The target was a DUF3019 domain-containing protein from Colwelliaceae.

Target sequence: MFSKWDIGVVLLTYGFFSTFTVSAQQQPATIMLSTNLSAMPAKCITLTQGRQCFASVTLRWQAPVKGNYCIYQEGKKQALDCWYNQQQNTTTFEFESSKSLQYKLVAYDQDQVIAHALIEVSWVHEASPRKRRWRLF

Starting nanobody, numbered sequentially along the chain: QVQLQESGGGLVQAGGSLRLSCAASGYPFSELHFGWYRQAPGKEREFVAAITFRGSTAYADSVKGRFTISRDNAKNTVYLQMNSLKPEDTAVYYCAASPDNPFTFDYWGQGTQVTVSS

This is the structural model for those sequences.
């Protein structure tokens, strides 16, 4: 009298050679069609306007085809990071700025900017807590 | 001005190993991207391996699994470990460097000969 487990094991083992040959049905290269560059976090908050804001930021990117990609901070000659023959990756860096900064994803082989990300710097106290108090008078 | 000096080339039997070194000076080493290229007689220079300033690597298909590029920022040196060498690996090997990005190299070494006998 076969138990449920015995039948299940036999069926799994019976398929074991077919399943374990794991037909590497190598699909034709499936290309992600979306292009994206995003920051986590995308906002850096200071207490007071004009102070340096510090955050550990992860930029995540993806592209429609495998290729050579770099991320640049806008206005900087040296890349923040670059990758060989990939469609997606991440980079983590220490953000330090008193102003919002823009980053660009560049497809090097096409010499083309394909995405942007903004890391926004904002503050809790725009003018001053004392200015708000003064104005209420 | 980046200066690059390769060393470690020589004659080796097929199946053997060599480690090439590239010493760099004249620029902050940690900010440089590096590449290894090779040129056999009568052939065009071809890409072998590259490493970004952050350590991301790439390899030509013909050397994947056999060659390893690495960098030692403390010694201002880039390495190419070449294992399971074949006669078709015979070439002059060049170290290259760039401060801007890893896809266009501005500075080149003089090259070191690697000869693989069958």

All structures and binding changes described here were computed by a model, not measured.

The first design combined A50F and S56W in the binder's CDR2 and was predicted to bind worse than the starting nanobody. A50 had rested against target Y84, and the larger phenylalanine reached target W83 as well, while tryptophan at 56, like serine, only grazed the surface. The binder shifted, gaining some contacts but losing the packing of its T52 on target C82 and Y84 and of its R54 on target D81. The added bulk may have displaced the loop, though neither substitution was tested alone. Both were dropped.

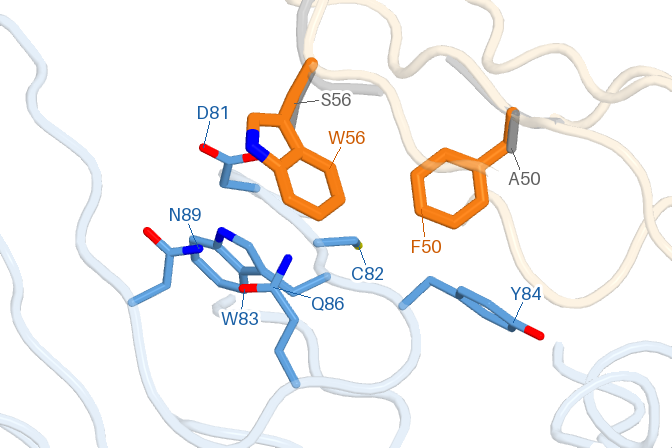
A50F and S56W near target D81, C82, W83 and Y84, with the old binder laid onto the new pose; old side chains are gray, new ones orange and target residues blue. In every panel, a dashed line is a polar contact in that particular model; the text goes by what most predictions agree on, which may be fewer bonds.

With F53W in CDR2 and F103N in CDR3, the modelled interaction became far weaker. F53 had lain against target L80, and F103 against a patch formed by target N68, C70, Y84 and Y108. The variant could not be placed reliably, so its contacts were unknown. A small polar amide would plausibly be a poor replacement for a ring on that partly aromatic patch, but the larger residue at 53 could also have contributed. The starting sequence remained the working design.

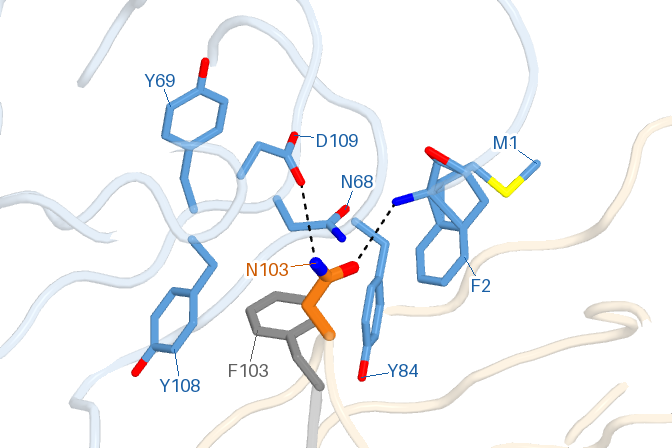
F103N, with target residues including N68, Y69, Y84 and Y108.

T57V, in CDR2, left predicted binding about the same. Threonine made only glancing contact with target Y84, as did the similarly shaped valine. Exchanging a hydroxyl for a methyl group seemed to matter little at this margin of the interface, and threonine was retained.

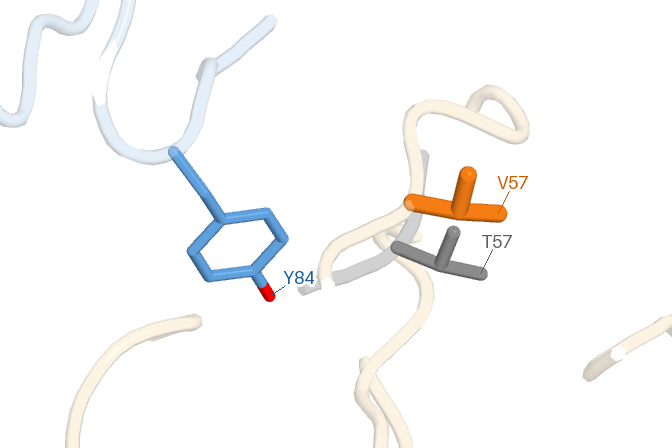
T57V beside target Y84.

The CDR3 pair D100Y and T104D was predicted to strengthen binding. D100 had formed a salt bridge with target K77. Tyrosine instead packed against target K77 and Q78, and its backbone hydrogen-bonded to that of target A79. At 104, where threonine had scarcely reached target Y108, aspartate lay against it and made a hydrogen bond. These gains apparently outweighed the loss of the salt bridge and of the contact between binder T52 and target C82, although the credit could not be divided between the substitutions. Both entered the working design.

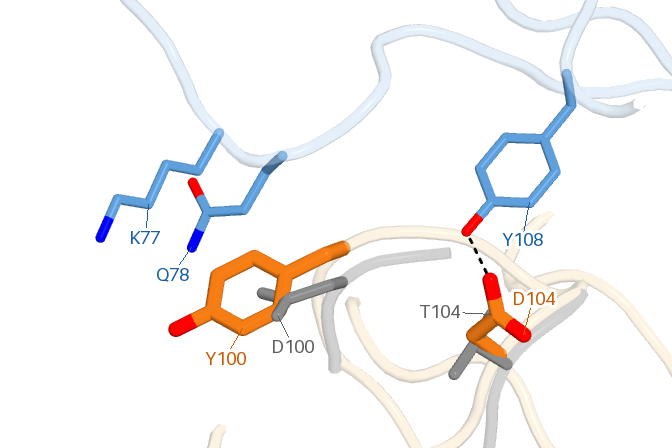
D100Y and T104D with target K77, Q78 and Y108.

The predicted effect of Y27M, in CDR1, was negative. In the working design, Y27 made a hydrogen bond to target Q78, whereas methionine, which has no hydroxyl, found no lasting contact. The hydrogen bond from binder N101 to target Y108 also disappeared, suggesting that the tyrosine both held its own partner and helped to seat CDR3. Y27 was kept.

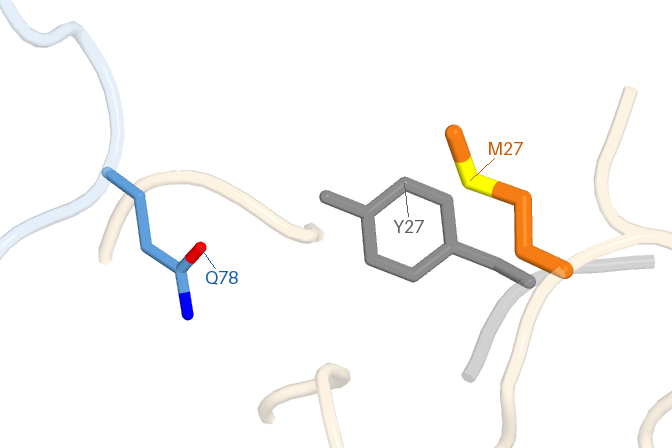
Y27M beside target Q78.

A design carrying N101V in CDR3 was predicted to bind far worse. Asparagine had both packed against target Y108 and hydrogen-bonded to it, and valine preserved only the packing. Binder Y100 also lost its contact with target K77 and its backbone bond to A79, while binder F47 replaced A50 against target Y84. Removal of the amide, perhaps compounded by branching close to the backbone, seemed to have unsettled the loop. The substitution was discarded.

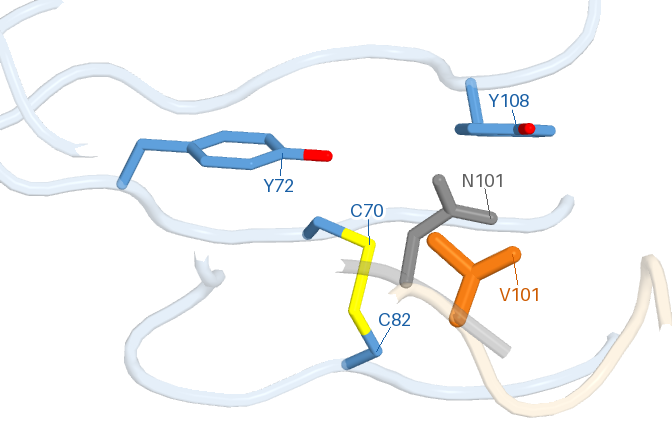
N101V among target C70, Y72, C82 and Y108.

Introducing R54Y and S56D together in CDR2 made the modelled interaction much weaker. R54 had packed against target D81, formed a salt bridge with it and hydrogen-bonded to the backbone of target T92, while S56 only brushed target Y84. No dependable pose emerged for the variant. Removing a positive charge and adding a negative one near target D81 was a likely cause, though the separate effects were unresolved. Neither substitution was carried forward.

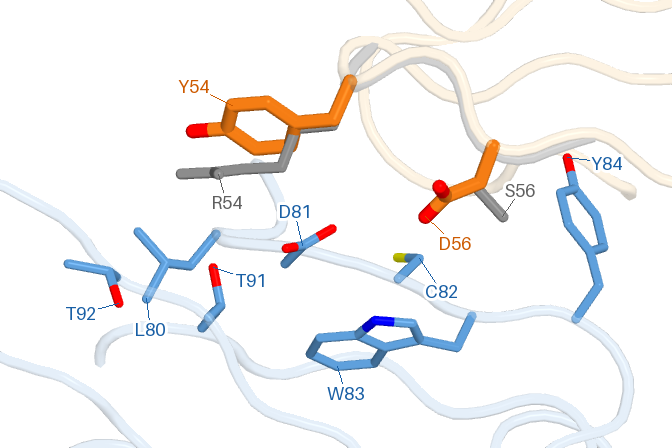
R54Y and S56D laid onto the earlier design's pose, with target residues including D81, Y84 and T92.

N101I was predicted to weaken binding. Like valine, isoleucine stayed against target Y108 but could not hydrogen-bond through its side chain. The binder moved, separating its F53 from target L80 and breaking the backbone bond between its Y100 and target A79. Both hydrophobic replacements thus pointed to a role for the asparagine's polar group, although the contacts did not clearly explain why valine cost more. The working design kept N101.

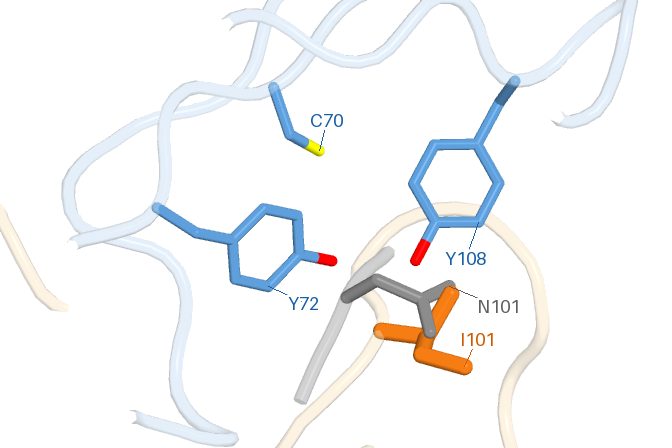
N101I with target C70, Y72 and Y108.

The single substitution S56R had a large positive predicted effect. Serine had hardly engaged the target, but arginine formed a salt bridge with target D81, hydrogen-bonded to the backbone of C82 and lay against W83. Elsewhere, the backbone of binder Y100 gained a hydrogen bond to target Y72, and binder R54 lost its bond to target T92. Arginine's reach and positive charge appeared to suit a strand offering a carboxylate, a backbone carbonyl and an aromatic ring in succession. Neither the tryptophan nor the aspartate tried here in paired substitutions offered that combination. S56R joined the working design.

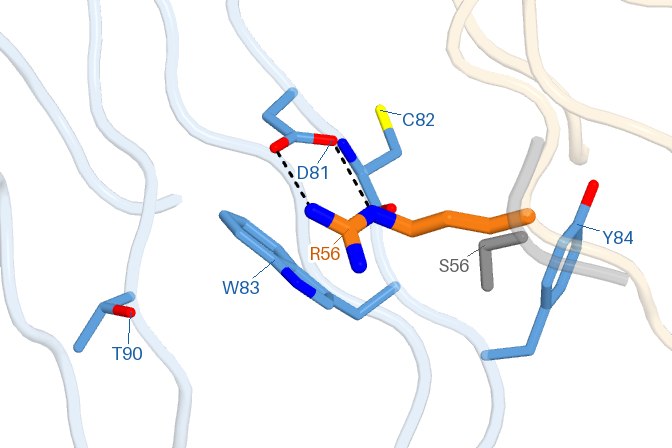
S56R alongside target D81, C82, W83, Y84 and T90.

On this background, R54S was predicted to bind worse. R54 had been sharing target D81 with binder R56, contributing packing and a salt bridge, and had also hydrogen-bonded to the backbone of target L80. The short serine retained only a faint contact with D81. The arginine at 56 evidently did not make its neighbour redundant, and both were kept.

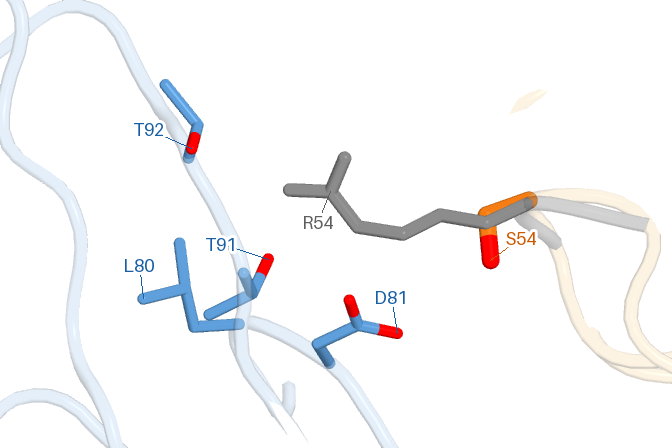
R54S near target L80, D81, T91 and T92.

Predicted binding was essentially unchanged by F53V. The phenylalanine had rested on target L80, while valine made no persistent contact, and the backbone bond from binder Y100 to target Y72 was lost too. Both interactions therefore seemed to contribute little, a reminder that a visible contact need not be an important one. With nothing gained, F53 stayed.

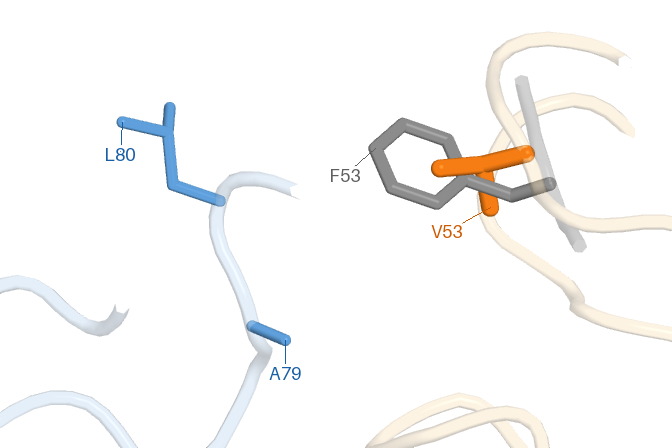
F53V next to target A79 and L80.

Y100F, which removed the hydroxyl from this CDR3 ring, had a roughly neutral predicted effect. Phenylalanine still packed against target K77, although the backbone hydrogen bonds to target Y72 and A79 were absent, as was the packing of binder N101 on target Y108. This suggested that the ring's contact with the lysine mattered more than the hydroxyl or those backbone bonds. Tyrosine remained in the working design.

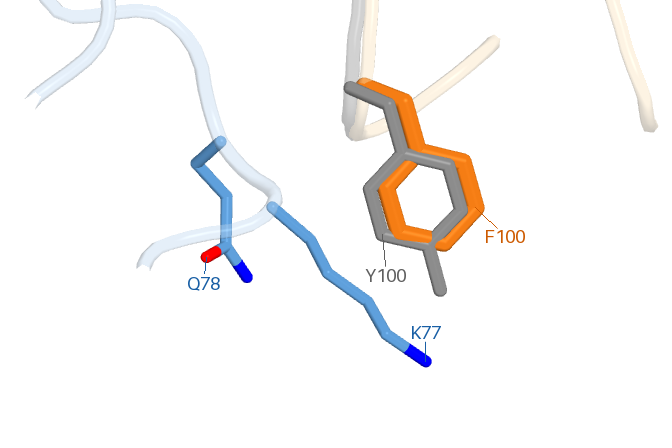
Y100F with target K77 and Q78.

The CDR3 substitution P102R was predicted to weaken binding greatly. Proline had sat against target C82 and Y84, and with arginine in its place no reliable binding arrangement was found. Because proline is compact and restricts the backbone, a long, charged replacement may have both crowded the site and loosened the loop, but there were no contacts to confirm this. The design was set aside.

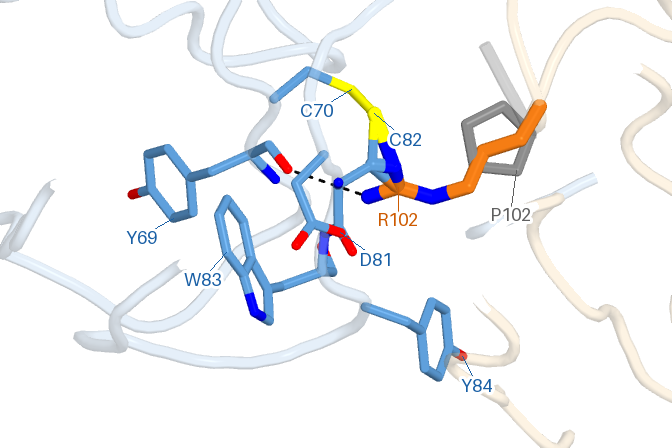
P102R with target residues including C70, D81, C82 and Y84.

With T57N, the modelled interaction was about as strong as before. Asparagine skimmed target Y84 just as threonine had, and binder N101 lost its packing on target Y108 without evident cost. Position 57 had now tolerated both a nonpolar and a polar replacement, as expected of a peripheral side chain. The working design was unchanged.

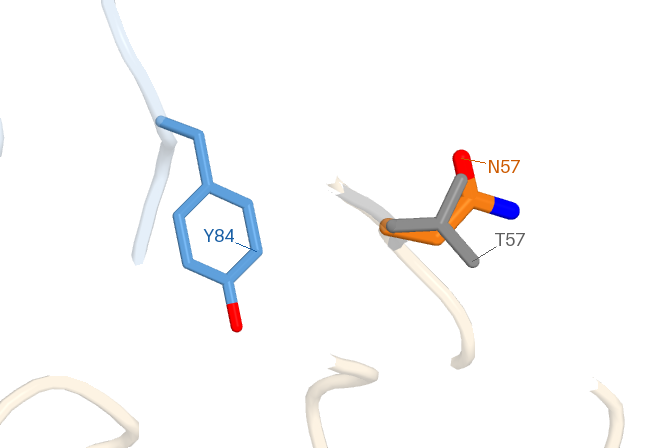
T57N beside target Y84.

The design with P102Y was predicted to bind much worse. Tyrosine kept contact with target C82 and made hydrogen bonds to the backbone of target C82, W83 and Y84, but it did not reproduce proline's packing on Y84. Binder A50 and T52 also came away from that target residue, although binder F47 now reached it and further hydrogen bonds appeared elsewhere. Together with the arginine result, this suggested that proline's small size and fixed shape were worth more than added polar contacts. P102 was retained.

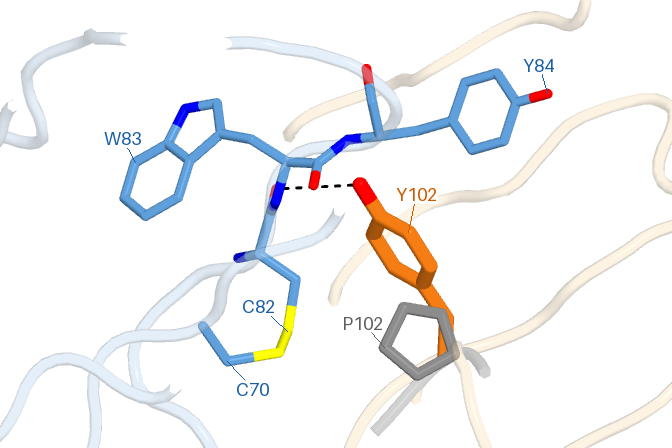
P102Y among target C70, C82, W83 and Y84.

The best design overall carried S56R, D100Y and T104D. It had a confidently modelled interface and was predicted to bind far better than the starting nanobody.

Final sequence: QVQLQESGGGLVQAGGSLRLSCAASGYPFSELHFGWYRQAPGKEREFVAAITFRGRTAYADSVKGRFTISRDNAKNTVYLQMNSLKPEDTAVYYCAASPYNPFDFDYWGQGTQVTVSS

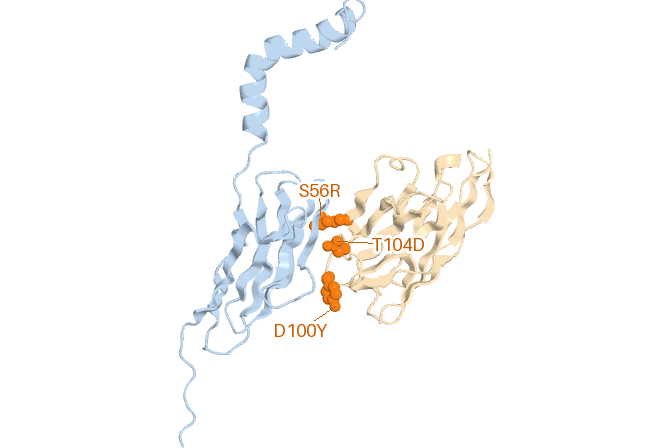
The whole final complex, with the target in pale blue, the binder in pale orange and the side chains that differ from the start as orange spheres.

The predictions favored a binder that engaged the target strand from L80 to Y84 with CDR2, and the surface around target K77, Y84 and Y108 with CDR3. In CDR2, they favored arginines at both 54 and 56, long and positive enough to pair with target D81 while bonding to the nearby backbone. In CDR3, they favored a hydrogen-bonding asparagine at 101 against target Y108 and a compact proline at 102 against target C82 and Y84. In CDR1, tyrosine at 27 supplied a hydrogen bond to target Q78. The case for an aromatic ring at 100, phenylalanine at 103 and aspartate at 104 rested on paired substitutions and was less certain, particularly for D104, which was not among the final design's main contacts.

Binder position 57 tolerated valine or asparagine, 53 tolerated valine, and 100 did about as well with phenylalanine as with tyrosine. The predictions disfavored large side chains at 102, branched hydrophobic ones at 101, and the loss of Y27 or R54. On the evidence of paired changes, they also argued against aromatic bulk at 50 and 56, a small polar residue at 103, and a more negative CDR2 facing target D81.